User: The target is an archaeal glutaredoxin domain-containing protein, and the binder is an antibody Fv.

Target: MDVTIYTKKDCDRCKAMKEFLNKYDISYTEKDIMNPEVGSELVKNDYITEHFCDENECIVITPVINIDGKWMYKEFFGINGFAEYRAKRFFNIG

Starting design: VH: EVQLQQSGPELVKPGASVKISCKASGYTFTAPAMNWVKQSHGKNLEWIGLINPKKGKTRYNQKFKGKATLTVDKSSRTAYMELLSLTSEDSAVYYCARTNFVGPALEVWGAGTTVTVSS VL: DIQMTQTTSSLSASLGDRVTISCRASQDIRSNLHWYQQKPDGTVNLLIFYTDTLHSGVPSRFSGSGSGTDYSLTISNLEQEDIATYFCQQNRGYLKTFGGGTKLEIK

How does it sit?

Expert: Every structure and binding outcome here comes from prediction, not measurement. Numbering runs sequentially along each chain, and binder residues are marked heavy or light.

Heavy CDR-H2 meets the target's Glu55 and Asn56, while in CDR-H3, heavy Phe101 rests against target Ser40 and Val43, and heavy Val102 against Ile33. Light Arg30 and Asp52 form salt bridges with target Asp12 and Lys9, light Ser31 hydrogen-bonds to Asp10, and light Phe49 and Tyr50 lie against Met34 and Lys9.

User: What does heavy Lys57Glu/Phe101Asn do? The lysine lies against target Glu55, the ring against Ser40 and Val43.

Expert: It underperforms the start in silico. The complex cannot be placed reliably, so new contacts are unknown. Putting an acid beside Glu55 and removing a hydrophobic ring could both hurt.

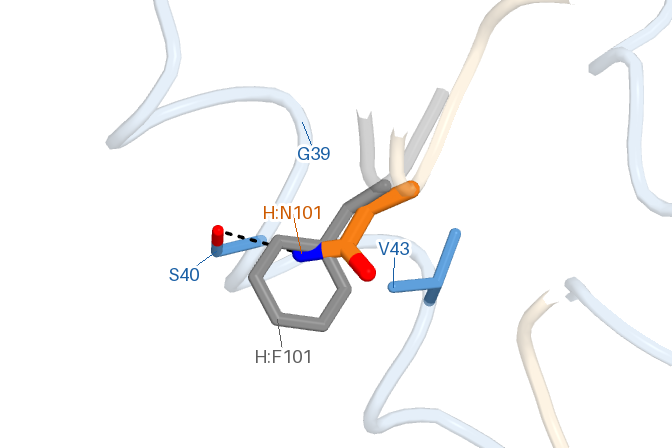
Heavy Phe101Asn near target Gly39, Ser40 and Val43, with the old side chain gray, the new one orange and the target blue. In every panel, a dashed line is a polar contact in that particular model; some don't hold up in repeat predictions, and the text doesn't count them.

User: And heavy Thr58Ile/light Arg30Leu? The threonine grazes target Asn56, and the arginine pairs with Asp12.

Expert: This is expected to be a weaker binder, again without a trustworthy pose. Leucine may suit those acidic surroundings poorly, though either substitution could be responsible.

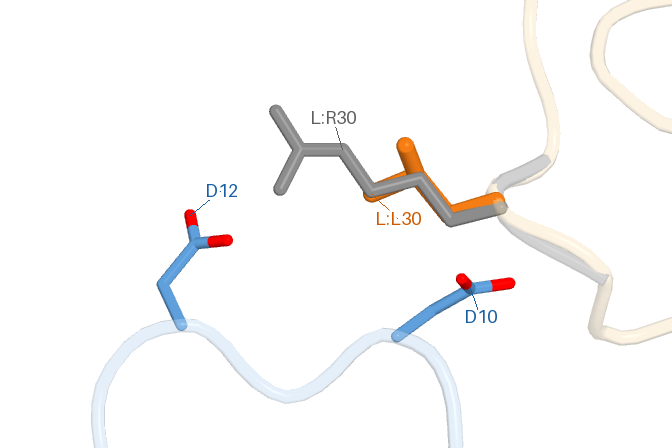
Light Arg30Leu, overlaid on the earlier design's pose, with target Asp10 and Asp12.

User: What about heavy Ala31Val/Pro104Gly? The alanine brushes target Val43 and Cys58, the proline Glu57.

Expert: It is computed to be strongly favorable and becomes the working design. Heavy Val31 only skims Cys58, but the backbone of heavy Gly104 hydrogen-bonds to Glu57, and light Arg30 gains a salt bridge to Asp10. Replacing proline frees a backbone NH and loosens the loop, which may help CDR-H3 settle.

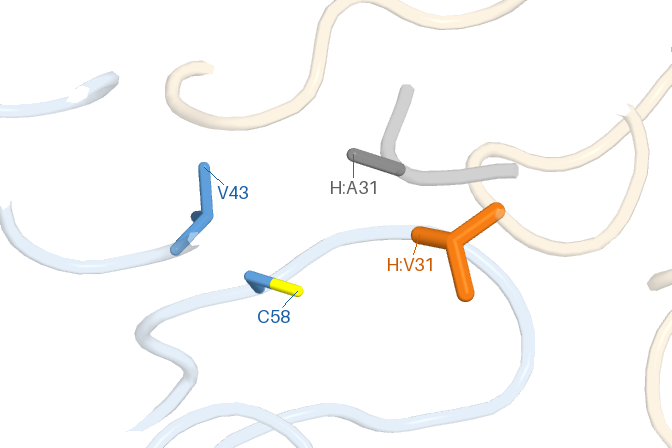
Heavy Ala31Val with target Val43 and Cys58.

User: Next is heavy Pro32His/Gly103Ser. The proline has no steady contact, and the glycine just reaches target Met34 and Glu57.

Expert: It outperforms the working design by a wide margin in silico and replaces it. Heavy His32 lightly touches Val43 and Glu57, and heavy Ser103 Met34 and Ile59. Meanwhile heavy Val31 settles against Thr49, whose backbone hydrogen-bonds to heavy Lys54. The gain may reflect reseated loops more than the new side chains' own contacts.

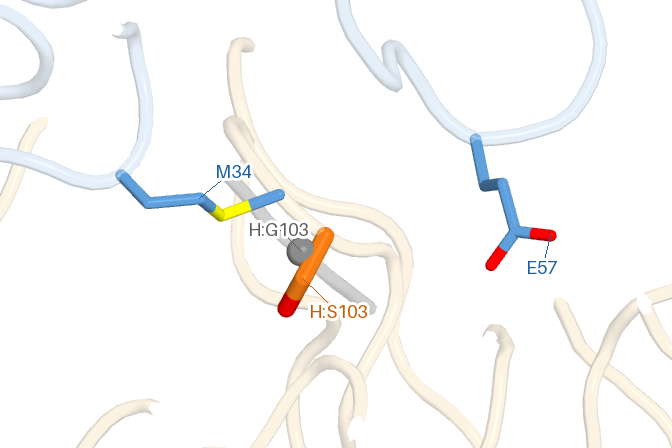
Heavy Gly103Ser with target Met34 and Glu57.

User: How does heavy Leu50Arg/light Arg30Phe fare? The leucine sits against target Glu57, and the arginine bridges Asp10 and Asp12.

Expert: It is expected to be a much weaker binder. Heavy Arg50 forms a salt bridge with Glu57, but heavy Arg59 loses its own, so one merely replaces the other. Light Phe30 touches Asp10, leaving a hydrophobic ring on an acidic patch, probably a poor match.

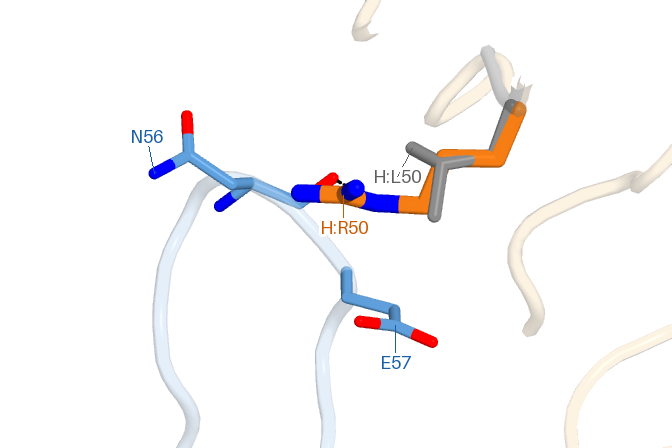
Heavy Leu50Arg with target Asn56 and Glu57.

User: Consider light Ser31Thr/Thr53Ile. The serine hydrogen-bonds to target Asp10, and the threonine grazes Met34.

Expert: The pair is computed to be unfavorable. Light Thr31 keeps the hydrogen bond and light Ile53 meets Met34, but light Arg30 leaves Asp10 and heavy Lys54 releases Thr49. Even an extra methyl may disturb the fit at Asp10.

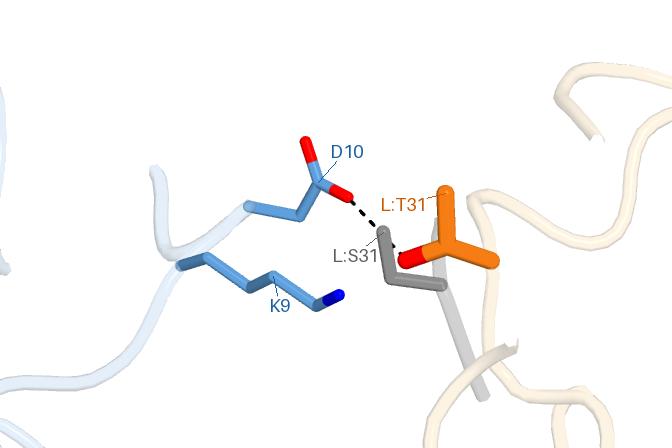
Light Ser31Thr with target Lys9 and Asp10.

User: What of heavy Ala33Asn/Phe101Tyr? The alanine touches target Glu57. The ring now nestles among Leu42, Val43, Ile48, Thr49, Cys58 and Val60, with a backbone hydrogen bond to Val60.

Expert: It underperforms badly in silico. Heavy Asn33 bonds to the Asn56 backbone, but heavy Tyr101 retains only Val43, and heavy Val31 and Lys54 lose Thr49. The largely hydrophobic pocket probably accommodates a hydroxyl poorly, though the asparagine may also shift the fit.

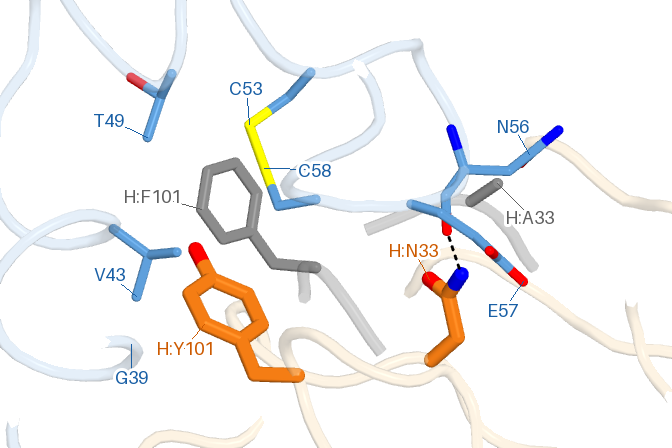
Heavy Phe101Tyr/Ala33Asn with target residues including Val43, Thr49, Asn56 and Glu57.

User: Take heavy Thr28Lys/Glu107Asp with light Thr53Asn/Asn91Ser. Neither heavy residue has a steady contact, while the light ones brush target Met34 and Ile59, respectively.

Expert: This is expected to be a stronger binder and becomes the working design. Heavy Lys28 forms a salt bridge with Asp46, and light Asn53 lies against Met34. Heavy Asp107 and light Ser91 make no lasting contact. The new charge pair and closer packing are plausible contributors, but no substitution is isolated.

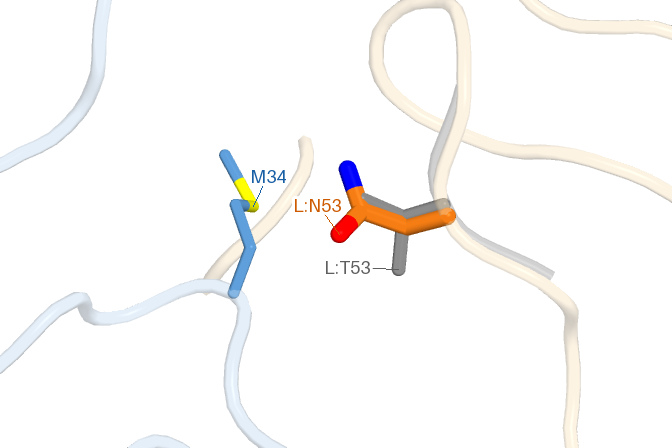
Light Thr53Asn with target Met34.

User: And heavy Asn100Met/Phe101Leu with light Tyr50Met/Lys96Asn? In order, these graze target Ile59, fill the pocket, cover Lys8, Lys9 and Met34, and pair with Glu57.

Expert: The set is computed to be highly unfavorable. Heavy Met100 still only grazes Ile59. Heavy Leu101 keeps the Val60 backbone bond but rests against only Val43 and Cys58. Light Met50 retains just Met34, and light Asn96 loses Glu57. Giving up both rings and a salt bridge likely costs too much.

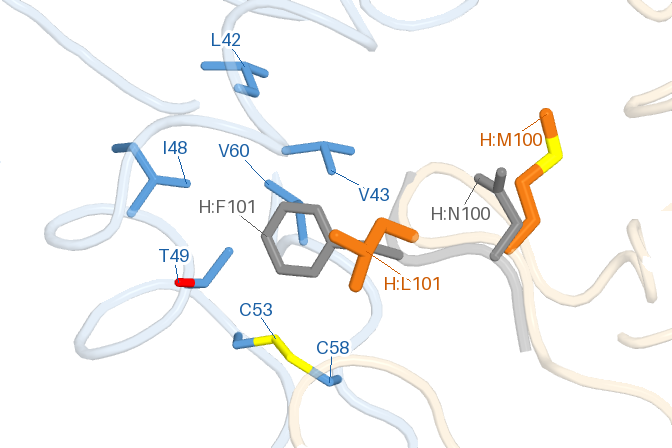
Heavy Phe101Leu/Asn100Met with target residues including Leu42, Val43, Ile48, Cys58 and Val60.

User: What happens with heavy Lys54Gln/light Ser31Phe? The lysine bonds to the target's Thr49 backbone. The serine touches Lys9 and grips Asp10 through both side chain and backbone.

Expert: A weaker binder is expected. Heavy Gln54 makes no steady contact, and light Phe31 touches Lys9 and Asp10 without hydrogen bonding. The ring apparently cannot make up for the polar links lost on both chains.

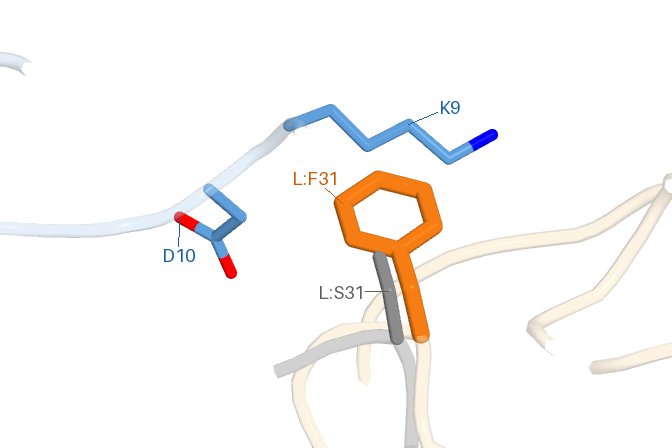
Light Ser31Phe with target Lys9 and Asp10.

User: How about heavy Val31Phe/Ser103Met? These rest against target Thr49 and Met34, respectively.

Expert: The design underperforms in silico. Heavy Phe31 still meets Thr49, while heavy Met103 only skims Met34. Heavy Ala33 gains a backbone bond to Glu57, but heavy Arg59 trades its Glu57 salt bridge for a hydrogen bond to Asn56. The extra bulk seems to shift the interface without improving the packing.

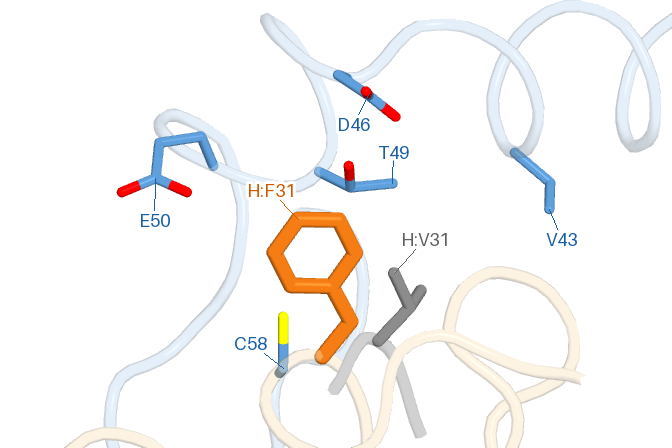
Heavy Val31Phe with target Val43, Asp46, Thr49, Glu50 and Cys58.

User: Now heavy Gly104Phe/light Ser31Tyr. The glycine at this point brushes target Ile59, and the serine holds Asp10.

Expert: This is computed to be very unfavorable. Heavy Phe104 leans on Ile59, but light Tyr31 makes no hydrogen bond to Asp10. Heavy Asn52 and Lys57 also lose their polar links to Glu55, and heavy Lys54 its link to Thr49. The rings may push the antibody out of register.

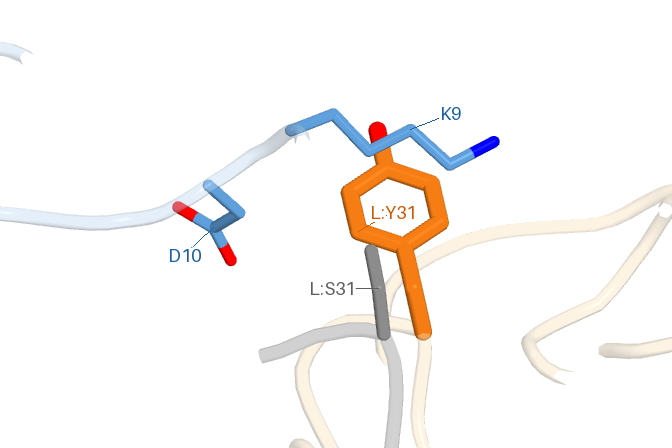
Light Ser31Tyr with target Lys9 and Asp10.

User: What about heavy Asn52Asp/light Arg30Ala? The asparagine bonds to the target's Glu55 backbone and touches Asn56. The arginine bridges Asp10 and Asp12.

Expert: Predicted binding is about unchanged, and the working design stays. Heavy Asp52 only grazes Cys58, and light Ala30 Asp10, while heavy Lys57 takes over the Glu55 backbone bond. The arginine's salt bridges therefore look dispensable. If this position contributed to the leucine and phenylalanine results, hydrophobic bulk is a likelier cause than lost charge.

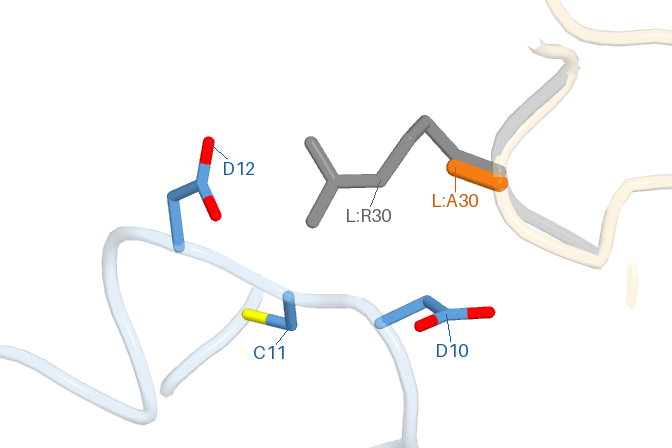
Light Arg30Ala with target Asp10, Cys11 and Asp12.

User: And light Arg30Lys/Asn32Glu? The same arginine goes, along with an asparagine that has no steady contact.

Expert: It performs about equally in silico and is not carried forward. Light Lys30 touches Asp10 and keeps the Asp12 bridge, while light Glu32 stays unengaged. Light Asp28 nears the like-charged Asp10, and heavy Thr99 loses Glu57, with little apparent net cost.

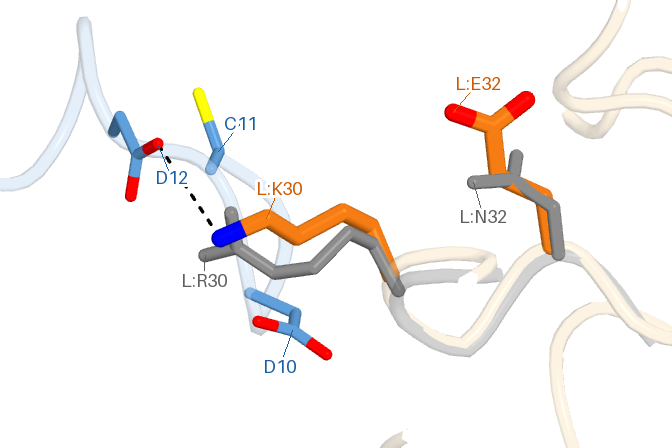
Light Arg30Lys/Asn32Glu with target Asp10, Cys11 and Asp12.

User: What does heavy Gly104Lys/light Tyr50Trp give? The glycine is near target Ile59. The tyrosine covers Lys8, Lys9 and Met34 and bonds to the Lys9 backbone.

Expert: The expectation is a weaker binder. Light Trp50 covers the same residues but lacks that hydrogen bond. Heavy Lys104 meets Ile59, while heavy Thr99 loses Ile59, heavy Ser103 loses Met34, and heavy Arg59 loses its Glu57 bridge. Like phenylalanine, lysine at heavy 104 may crowd its neighbors.

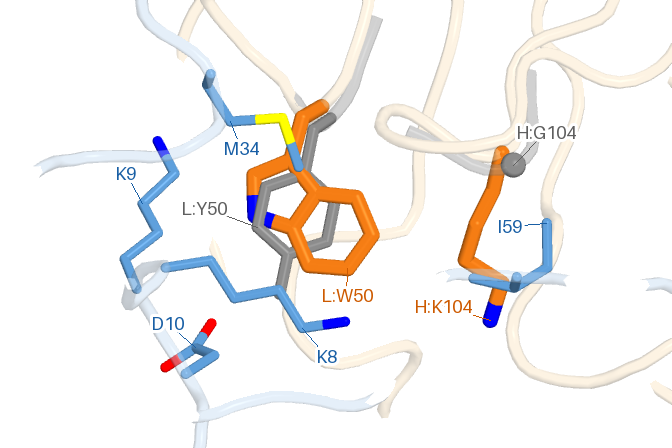
Light Tyr50Trp/heavy Gly104Lys with target Lys8, Lys9, Asp10, Met34 and Ile59.

User: Consider heavy Lys28Leu/Thr99Ile/Ser103Phe with light Asn53Gly. The lysine pairs with target Asp46, the threonine bonds to Glu57 and touches Ile59, and the other two meet Met34.

Expert: The combination is computed to be unfavorable. Heavy Leu28 and light Gly53 lose contact, heavy Ile99 keeps only Ile59, and heavy Phe103 still meets Met34. Polar links to Glu55 also disappear. Hydrophobic replacements probably serve these acidic partners poorly, though the costs cannot be separated.

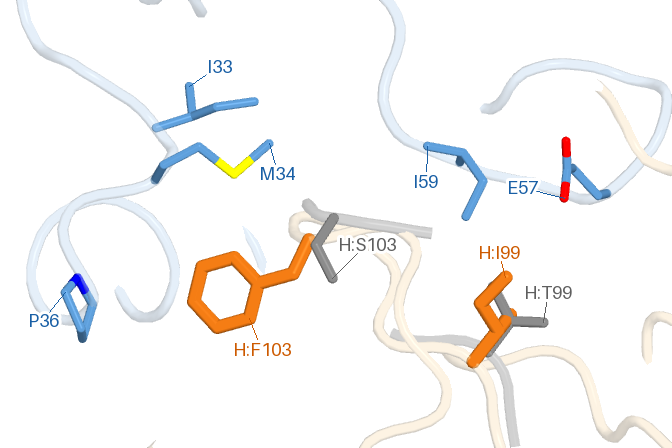
Heavy Thr99Ile/Ser103Phe with target residues including Met34, Glu57 and Ile59.

User: How does heavy Gly56Asp/light Thr51Ala compare? The glycine has no steady contact, and the threonine skims target Lys9.

Expert: It is computed to be roughly neutral, so the working design stands. Heavy Asp56 remains unengaged and light Ala51 still skims Lys9, suggesting both are peripheral. Heavy Thr99 loses its Glu57 hydrogen bond, which again appears expendable.

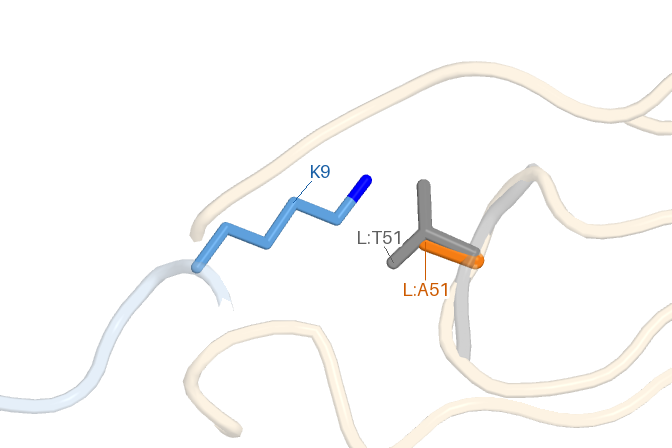
Light Thr51Ala with target Lys9.

User: And heavy Ala33Lys/light Ser31Pro? The alanine sits against target Glu57, and the serine touches Lys9 and bonds to Asp10.

Expert: It underperforms severely in silico. Heavy Lys33 bonds to the backbones of Asn56 and Glu57, but heavy Leu50, Asn52 and Lys54 lose their holds on Glu57, Glu55 and Thr49, respectively. Like asparagine, lysine may be too large here. Light Pro31 touches Asp10 but has neither a hydroxyl nor a backbone NH to offer it.

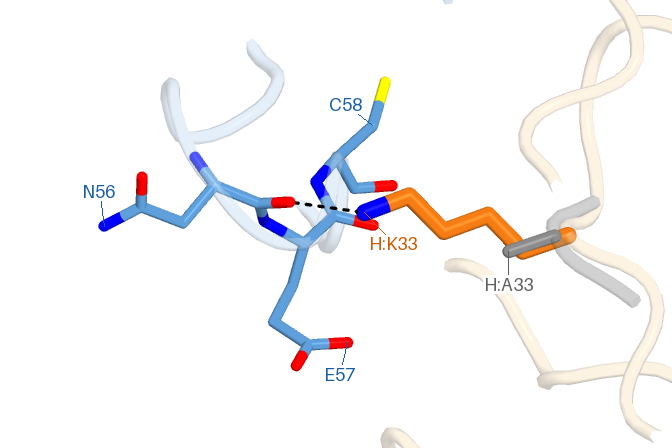
Heavy Ala33Lys with target Asn56, Glu57 and Cys58.

User: Which design comes out best overall?

Expert: It is the one carrying heavy Thr28Lys/Ala31Val/Pro32His/Gly103Ser/Pro104Gly/Glu107Asp and light Thr53Asn/Asn91Ser. It is expected to be a much stronger binder than the start, and its interface is modelled with confidence.

Final design: VH: EVQLQQSGPELVKPGASVKISCKASGYKFTVHAMNWVKQSHGKNLEWIGLINPKKGKTRYNQKFKGKATLTVDKSSRTAYMELLSLTSEDSAVYYCARTNFVSGALDVWGAGTTVTVSS VL: DIQMTQTTSSLSASLGDRVTISCRASQDIRSNLHWYQQKPDGTVNLLIFYTDNLHSGVPSRFSGSGSGTDYSLTISNLEQEDIATYFCQQSRGYLKTFGGGTKLEIK

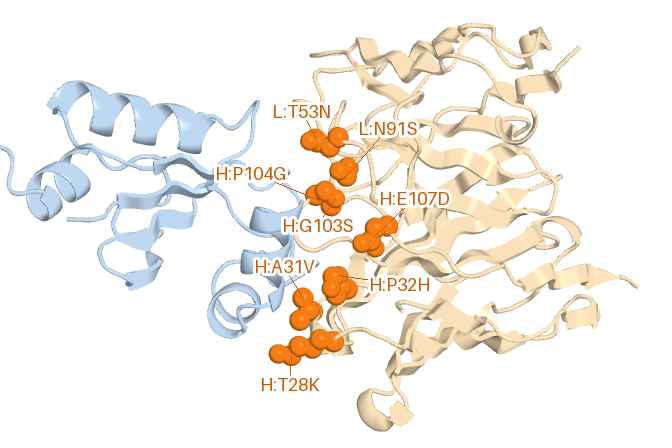
The whole final complex, target pale blue and binder pale orange, with side chains that differ from the start as orange spheres.

User: So what does this target want from a binder?

Expert: The predictions favor phenylalanine at heavy 101, filling the pocket of target Leu42, Val43, Ile48, Thr49, Cys53, Cys58 and Val60 and bonding to the Val60 backbone. Around it they favor compact heavy residues: Val31, Ala33, Ser103 and Gly104.

They also favor positive charges facing the target's acids, with heavy Lys28 at Asp46, heavy Lys57 at Glu55, and heavy Arg59 and light Lys96 at Glu57. Heavy Lys54 adds a bond to the Thr49 backbone. On the target's Lys8 to Asp10 loop, light Ser31 and Tyr50 supply hydrogen bonds and light Asp52 pairs with Lys9, while light Phe49, Tyr50 and Asn53 cover Met34. Light 30 appears to tolerate arginine, lysine or alanine.

The predictions argue against replacing heavy Phe101 or light Ser31, enlarging the compact positions, or putting a large hydrophobic residue at light 30. These preferences are inferred from substitutions made in groups, but they share a pattern: a new contact tends not to help when it comes at the expense of existing ones.